Researcher: A glutamate on a helix, close to where the chain turns into a strand, marks our site on the UPF0102 protein MAMT_02202 from Verrucomicrobiota. The binder is a nanobody, and both chains are numbered sequentially, without antibody numbering.

Target: MSLVSLLFGRPWRKNCELGRWGEREAARFLRRKGYRVLLRNVRIGGGEIDLVCRDASVLVFVEVKTRSSTEYGEPAEAVDAEKRARLVRAAYAYLEELGREEVTYRFDIVEVLAEVQAKHRIRLLSNAFGPP

Starting nanobody: QVQLQESGGGLVQAGGSLRLSCAASGSVSSIYNMGWYRQAPGKEREQVAGIYIDGSTKYADSVKGRFTISRDNDTVYLQMNSLKPEDTAVYYCAAYRYEGGPQYKFRMYWGQGTQVTVSS

The predicted pose of the binder on its target:
Amino acid sequence: MSLVSLLFGRPWRKNCELGRWGEREAARFLRRKGYRVLLRNVRIGGGEIDLVCRDASVLVFVEVKTRSSTEYGEPAEAVDAEKRARLVRAAYAYLEELGREEVTYRFDIVEVLAEVQAKHRIRLLSNAFGPP
Amino acid sequence: QVQLQESGGGLVQAGGSLRLSCAASGSVSSIYNMGWYRQAPGKEREQVAGIYIDGSTKYADSVKGRFTISRDNDTVYLQMNSLKPEDTAVYYCAAYRYEGGPQYKFRMYWGQGTQVTVSS
């Protein structure tokens, strides 16, 4: 029985339920790492930012990747590049709307793997990519 | 250092049109995006339109279909049609600079603003 099935008591009905759980777990993990979670699910610039955080003085745009399996990253680099560009566009739109004269920022990825045993695994890839 | 100079503001009757221009000068080679903001008396500054280096654009809902942003290198324009008294504000040009390094930096540069007044 997977941790996800145990938590919800039934098979995963939709990816949005797993995604919401993964996002909450990522936010909790980042807070333990000293991040402040400012916003969730920001829709802007034709894209979406899963989490907007601060790590000390740095504004951090976080992509949360949630999976219900133990398979780890095949590098689907063309697909990653397209998703990266959309996230960067959303982040830039956010920065522009924020209206501050200077902001130090970066992009982080949090991978949440829901496993069948009471432990799930969370991996933070800090500064995972930069602007094109 | 980036300097922005707006022009084209003024007084216009409701239903009329204005074209704003903003020329960027100085260290302009790393400017990625430009945009227009406005601030009405007693209100916070809001983004009106933006144009990205790839040519894509965005608009505030209140101006869609009436305003058009365009860009020629380091000059950005805002064509404002079907103006309403609610469009009365100081309009500010903005330029956005994204710098690489060990930490990425976003910098925003502002013009001094140009007044647009729309009368009934």
């Amino acid at each position: 029985m997977s941790l996800v099935s145990l938590l919800f008591g039934r098979p995963w009905r939709k990816n949005c339920e797993l995604g919401r759980w993964g996002e909450r777990e990522a936010a909790r993990f980042l807070r333990r790492k000293g991040y402040r979670v400012l916003l969730r699910n920001v829709r802007i610039g034709g894209g979406e930012i899963d989490l907007v955080c601060r790590d000390a003085s740095v504004l951090v745009f976080v992509e949360v990747k949630t999976r219900s399996s133990t398979e780890y990253g095949e590098p689907a680099e063309a697909v990653d590049a397209e998703k990266r560009a959309r996230l960067v566009r959303a982040a830039y739109a956010y920065l522009e709307e924020l209206g501050r004269e200077e902001v130090t920022y970066r992009f982080d990825i949090v991978e949440v793997l829901a496993e069948v045993q009471a432990k799930h695994r969370i991996r933070l890839l800090s500064n995972a990519f930069g602007p094109p | 250092q980036v300097q922005l100079q707006e022009s084209g503001g003024g007084l216009v009757q409701a239903g009329g049109s204005l074209r704003l221009s903003c020329a960027a000068s100085g260290s302009v080679s790393s400017i990625y995006n430009m945009g227009w903001y406005r601030q009405a008396p007693g209100k916070e500054r809001e983004q009106v339109a933006g144009i990205y280096i790839d040519g894509s654009t965005k608009y505030a809902d209140s101006v869609k279909g009436r305003f058009t942003i365009s860009r020629d290198n380091d000059t950005v324009y805002l064509q404002m049609n079907s103006l309403k008294p609610e469009d009365t504000a100081v309009y500010y040009c903005a330029a956005y600079r994204y710098e690489g390094g060990p930490q990425y930096k976003f910098r925003m540069y502002w013009g001094q603003g140009t007044q647009v007044t729309v009368s009934s």

How do they meet?

Modeller: Every structure and binding outcome I describe is computed, not measured. That glutamate is target Glu96, contacted by binder Asn33, Tyr96, Tyr98 and Phe106. The binder's CDR3 loop also runs along the target's strand, with backbone hydrogen bonds from binder Tyr104, Phe106 and Met108 to target Tyr105, Val103 and Glu101, respectively. Mutations always refer to the binder.

Researcher: How would a variant with K58F, K105N, F106W and M108N fare against the starting design?

Modeller: Likely far worse, with no reliable pose. In CDR3, it removes Lys105's salt bridge to target Glu102, enlarges the ring lying against target Leu95 and Val103, and makes the greasy Met108 polar. Any of these could matter. Lys58, in CDR2, had no stable contact to lose.

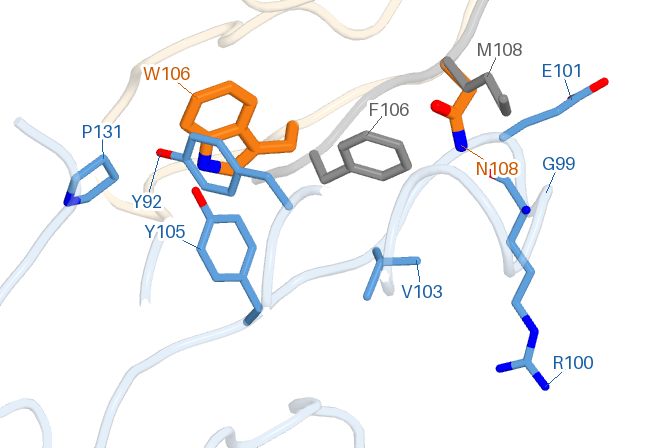
F106W and M108N overlaid on the earlier pose near target Val103 and Glu101, with old side chains gray, new ones orange and target residues blue. The close-ups each come from a single predicted structure, whose polar contacts are dashed; the text goes by what most predictions agree on, which may be fewer bonds.

Researcher: Is Y52I, in CDR2, a stronger binder, a weaker one, or no change?

Modeller: Essentially no change is predicted, so it isn't kept. Tyr52 only grazes target Glu96, and isoleucine makes no lasting contact. Binder Lys58 gains a salt bridge to Glu96, which may offset that small loss.

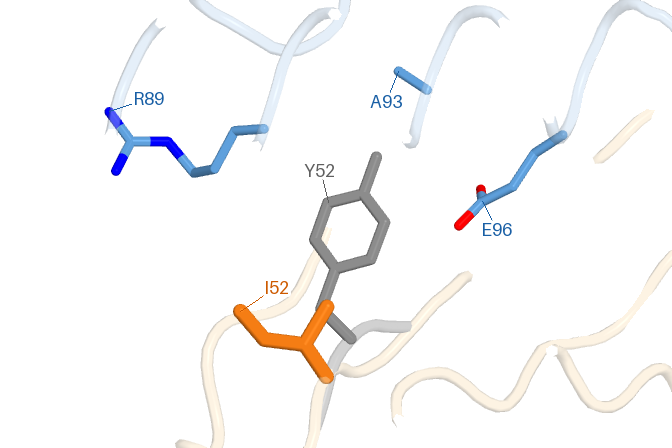
Y52I beside target Arg89, Ala93 and Glu96.

Researcher: Would Y52R, Y98F, Q103E and K105L together be worth keeping?

Modeller: No, predicted binding declines sharply and the pose is uncertain. Binder Tyr98 loses the hydroxyl it can offer target Glu96, and Lys105 loses its charge. Replacing Gln103, which rests on target Thr104, adds an acid near an already acidic stretch. The causes can't be separated.

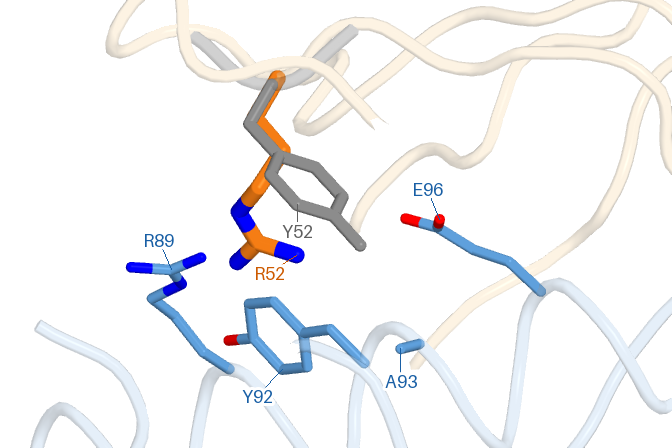
Y52R overlaid on the earlier pose, near target Arg89 and Glu96.

Researcher: What is your verdict on Y98W with F106V?

Modeller: Unfavourable; modelled binding goes down, with no dependable pose. Binder Tyr98 lies against target Tyr92 and Tyr105, while Phe106 bridges helix and strand. Enlarging one and shrinking the other may spoil the fit to this hydrophobic patch.

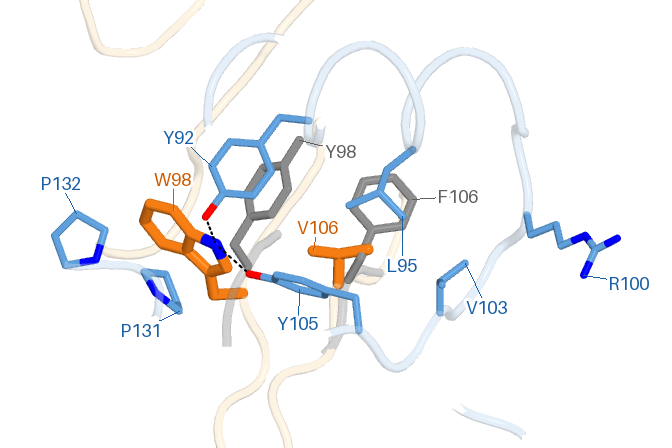
F106V and Y98W among target Tyr92, Leu95, Val103 and Tyr105.

Researcher: Do Y32K, Y96R, P102T and Y104F compromise binding?

Modeller: Yes, the prediction is weaker and the placement unsure. Binder Tyr96 leans on target Glu96, and Tyr104 on target Tyr105, Arg106, Gly130 and Pro131. Tyr32, in CDR1, and Pro102 make little or no contact. Arginine might seem a natural partner for Glu96, but this combination shows no benefit.

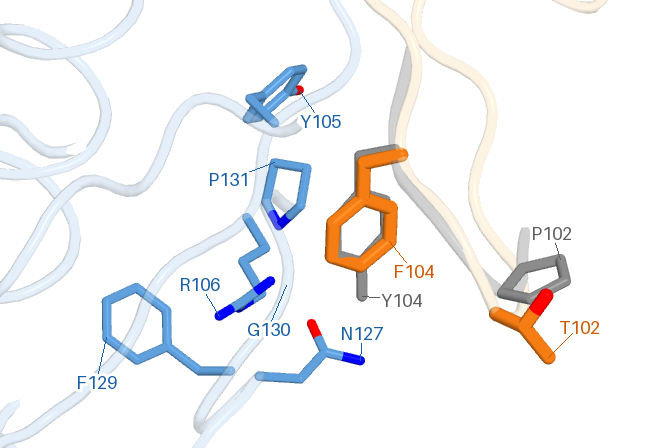
Y104F and P102T near target Tyr105, Asn127 and Pro131.

Researcher: What happens if we go with Y52F, Y96A, Y104F and F106S?

Modeller: Binding is expected to get much weaker, and no clear pose emerges. Alanine and serine strip away binder rings that cover target Glu96 and Leu95. That lost surface is a plausible cause, though the two lost tyrosine hydroxyls could contribute.

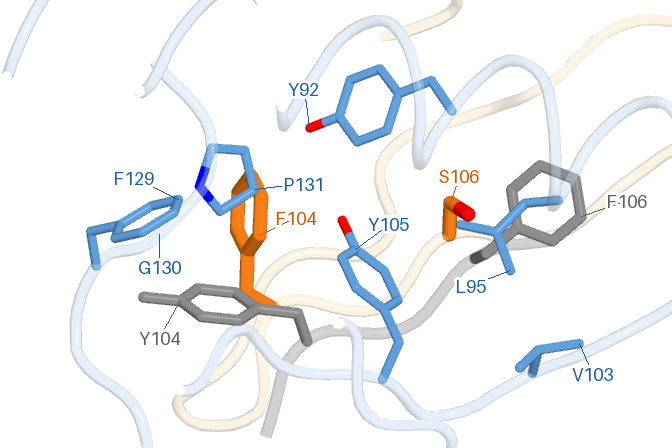
Y104F and F106S overlaid on the earlier pose, near target Leu95, Tyr105 and Pro131.

Researcher: How would Y52V, K58R, Y104F and F106V fare?

Modeller: Likely worse, again without a settled pose. The CDR2 mutations affect residues with little contact in the starting design. Valine at binder position 106 stays hydrophobic, but may be too short to reach across target Leu95, Val103 and Tyr105.

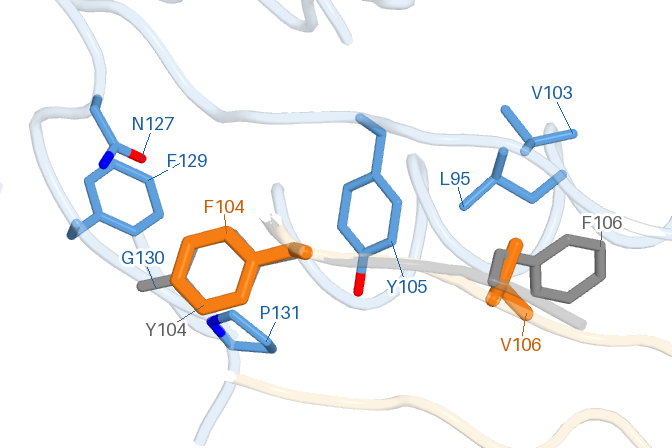
Y104F and F106V near target Leu95, Val103 and Pro131.

Researcher: Where do S56N, Y96T, Y104Q and F106Q fall: stronger, weaker or unchanged?

Modeller: Much weaker in the prediction, with no trustworthy pose. Ser56, in CDR2, has no regular partner, but the other mutations swap contacting rings for polar groups. Glutamine can still form backbone hydrogen bonds, so I suspect the loss of hydrophobic packing.

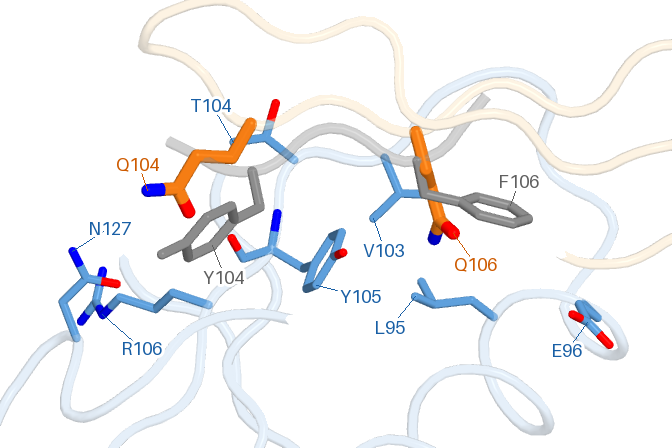
Y104Q and F106Q overlaid on the earlier pose, near target Leu95, Val103 and Tyr105.

Researcher: Is a variant with S56A, Y96H, Y98R and Y104L worth adopting?

Modeller: Not especially; computed binding barely changes, so the starting design stays. Binder His96 lets go of target Glu96, and Ala56 just brushes target Arg89. Binder Arg98 leaves the helix to contact target Pro131 and hydrogen-bond to the backbone of Pro132. Binder Leu104 keeps the backbone bond to target Tyr105 and sits against it and Pro131. Gains and losses may cancel.

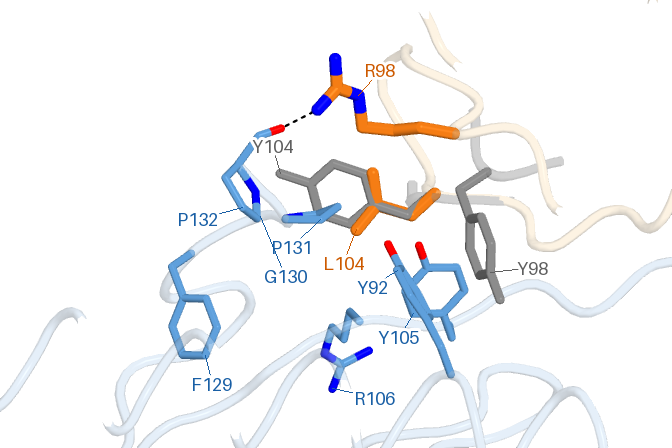
Y104L and Y98R near target Tyr92, Tyr105, Pro131 and Pro132.

Researcher: What verdict would you give Y104L alone?

Modeller: Favourable; predicted binding goes up, making this the best design so far. Leucine keeps the backbone bond and the packing with target Tyr105 and Pro131, and trades Arg106 and Gly130 for Phe107. A compact, branched side chain seems to suit that hydrophobic spot better than tyrosine. Binder Tyr98 also gains a hydrogen bond to the backbone of target Tyr92.

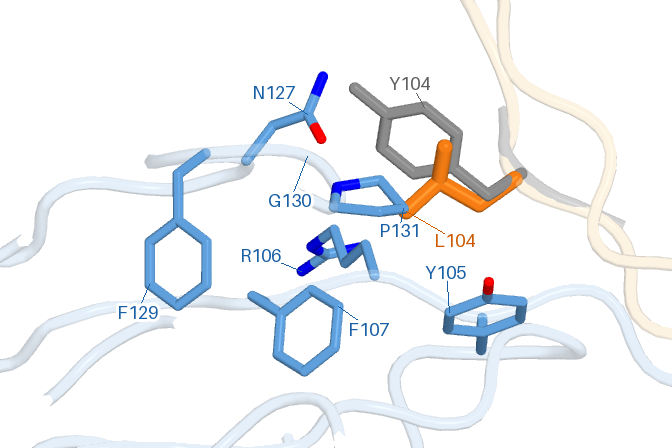
Y104L among target Tyr105, Phe107 and Pro131.

Researcher: Does adding S56R, Y96K, Y98Q and P102F compromise that design?

Modeller: Yes, severely in the model, which finds no convincing pose. Binder Tyr96 and Tyr98 give up rings that lie against target Glu96 and Tyr92, and flexible polar chains may cover the helix poorly. The added bulk at the peripheral positions 56 and 102 could also interfere.

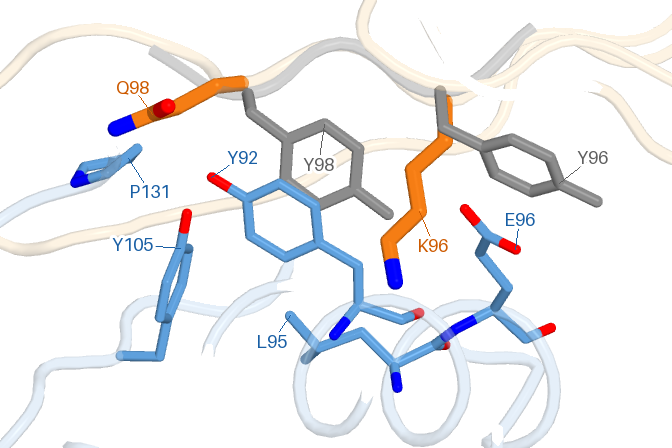
Y98Q and Y96K overlaid on the earlier pose, near target Tyr92, Leu95 and Glu96.

Researcher: What happens with just F106L?

Modeller: Predicted binding gets far weaker, and the pose becomes unreliable. Here a single mutation is responsible. Binder Phe106 touches target Leu95, Glu96, Val103 and Tyr105, and its backbone pairs with Val103. Leucine is hydrophobic too, so the ring's size and flat shape probably matter.

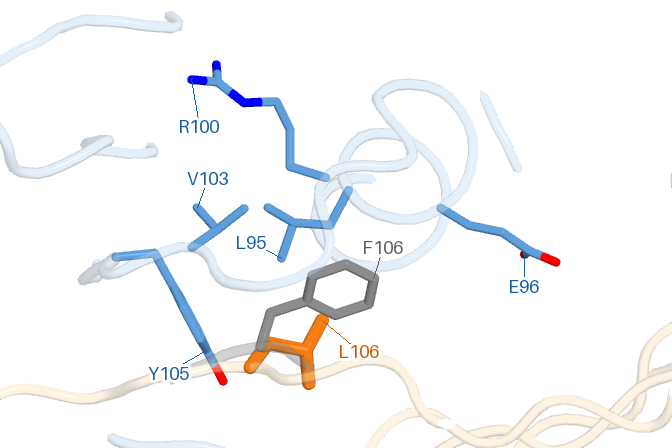
F106L among target Leu95, Glu96, Val103 and Tyr105.

Researcher: How would Y96W with R107H fare against the best design so far?

Modeller: Likely far better, and both are carried forward. Binder Trp96 still lies against target Glu96 and adds a hydrogen bond, which its indole NH can donate. Binder Tyr52 now bonds to Glu96 too, while Asn33 lets go. Binder Tyr98 reaches target Leu95, and framework Trp110 bonds to the backbone of target Gly99. Binder His107 stays against target Glu102 but loses the salt bridge. The contacts point toward tryptophan, although neither mutation is tested alone.

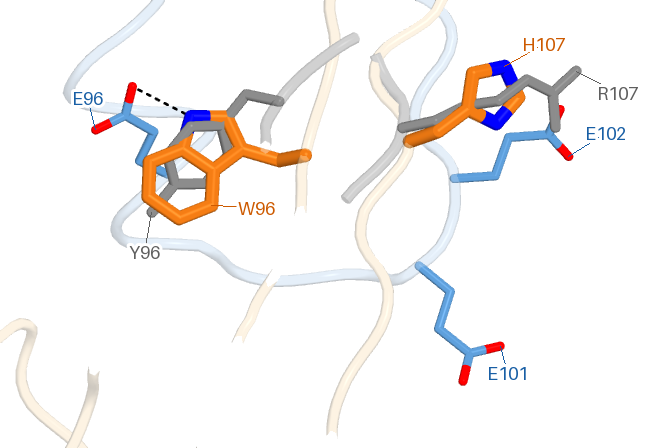
R107H and Y96W near target Glu96, Glu101 and Glu102.

Researcher: Stronger, weaker or no change for Q103K, L104V, K105R and M108G?

Modeller: Far weaker by prediction, with no firm pose. All lie in the binder segment that follows the target's strand. Valine shortens the reach toward target Phe107, and glycine removes the side chain resting on target Gly99 and may loosen the backbone. Arginine keeps the charge facing target Glu102, but its own effect is unknown.

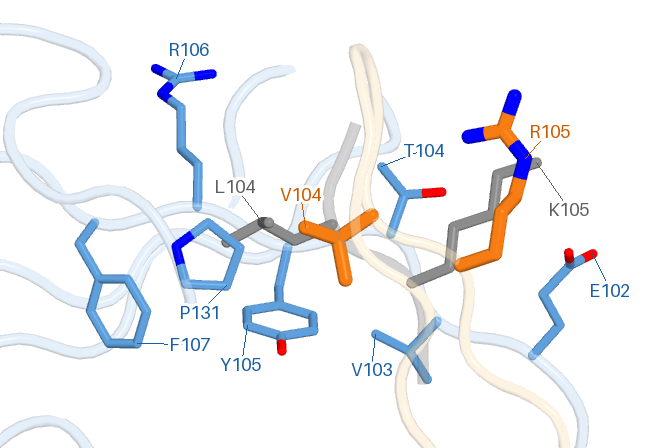
L104V and K105R overlaid on the earlier pose, near target Glu102, Tyr105 and Phe107.

Researcher: Would F106L be worth keeping now that Trp96 and His107 are present?

Modeller: No, modelled binding again falls steeply, with no secure pose. The extra hydrogen bonds around target Glu96 apparently cannot replace the ring between target Leu95 and Tyr105.

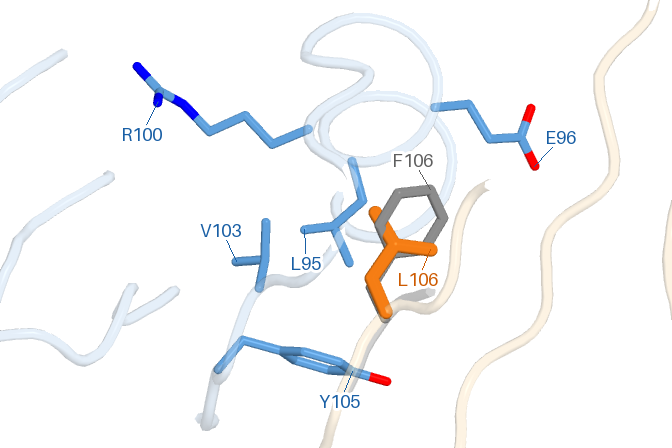
F106L overlaid on the earlier pose, near target Leu95, Val103 and Tyr105.

Researcher: Your verdict on Y52A, K58R, Y98F and F106Q?

Modeller: Very unfavourable; expected binding drops and the pose is in doubt. In the best design so far, binder Tyr52 and Tyr98 hydrogen-bond to target Glu96, and Lys58 forms a salt bridge with it. This variant alters them all and puts a polar group in place of Phe106. That last mutation is a strong suspect, but isn't isolated.

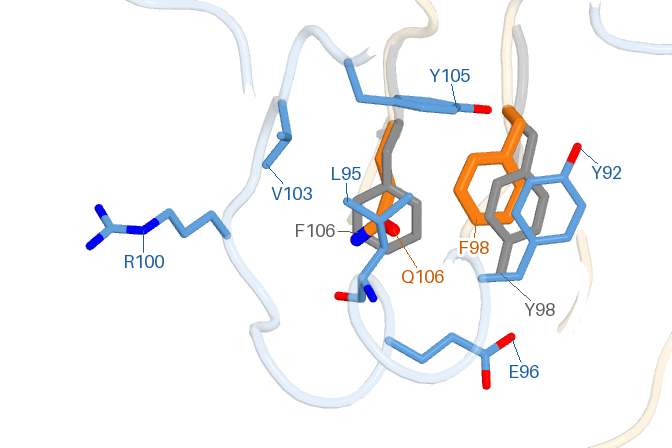
F106Q and Y98F overlaid on the earlier pose, near target Tyr92, Leu95 and Glu96.

Researcher: Do Y98F, P102G, H107R and M108I compromise binding?

Modeller: No, they are a predicted improvement and are all kept. Binder Phe98 gives up tyrosine's hydrogen bonds but lies against target Tyr92, Leu95 and Glu96, so the hydroxyl is dispensable here. Binder Arg107 restores the salt bridge to target Glu102. Binder Ile108 keeps its backbone bond to target Glu101 and packs against both that residue and Gly99. Binder Gly102 has no lasting contact, and Phe106 loses its packing with target Val103. No single mutation can take the credit.

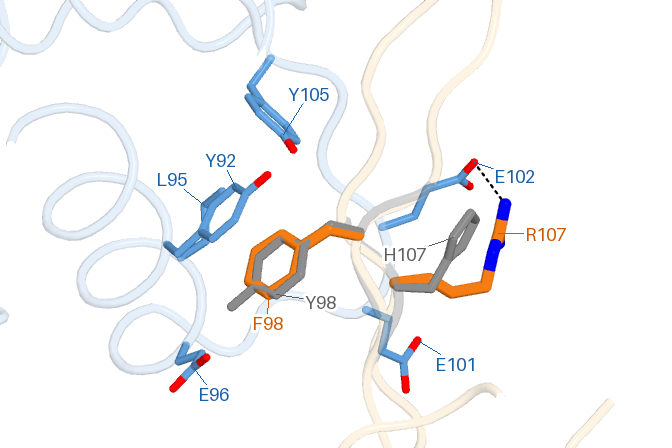
Y98F and H107R near target Tyr92, Leu95, Glu96 and Glu102.

Researcher: Which design comes out best overall?

Modeller: That one, with a confidently modelled interface and far better predicted binding than the start. It carries Y96W, Y98F, P102G, Y104L and M108I, with Arg107 back as it began.

Final nanobody: QVQLQESGGGLVQAGGSLRLSCAASGSVSSIYNMGWYRQAPGKEREQVAGIYIDGSTKYADSVKGRFTISRDNDTVYLQMNSLKPEDTAVYYCAAWRFEGGGQLKFRIYWGQGTQVTVSS

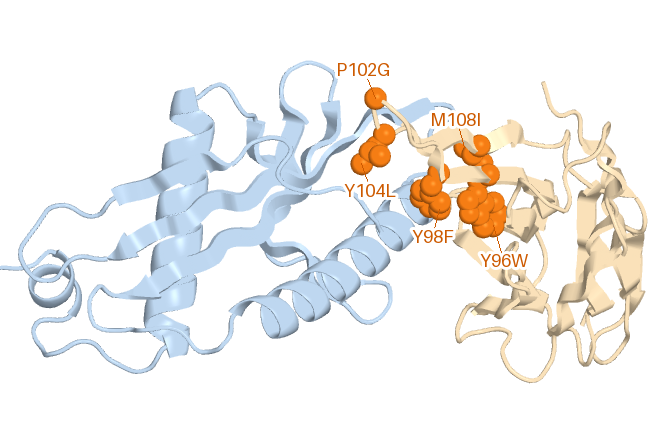
The final complex, with the target pale blue, the binder pale orange and side chains that differ from the start as orange spheres.

Researcher: So what does this target want from a binder?

Modeller: The predictions favour a CDR3 that pairs with the target's backbone through binder positions 104, 106 and 108, with hydrophobic side chains at each. Phenylalanine at 106 and leucine at 104 have the most direct support. Isoleucine at 108 and a ring at 98, against target Tyr92 and Leu95, complete the packing.

They also favour polar partners for the target's glutamates. Target Glu96 is surrounded by binder Trp96, Tyr52, Lys58 and the framework residues Tyr37 and Gln47, while target Glu102 pairs with binder Lys105 and Arg107.

Above all, the predictions argue against replacing binder Phe106, even with leucine. With less certainty, since these mutations come in groups, they discourage removing the charge at binder position 105, putting small or polar residues at 108, and stripping several rings from the interface at once.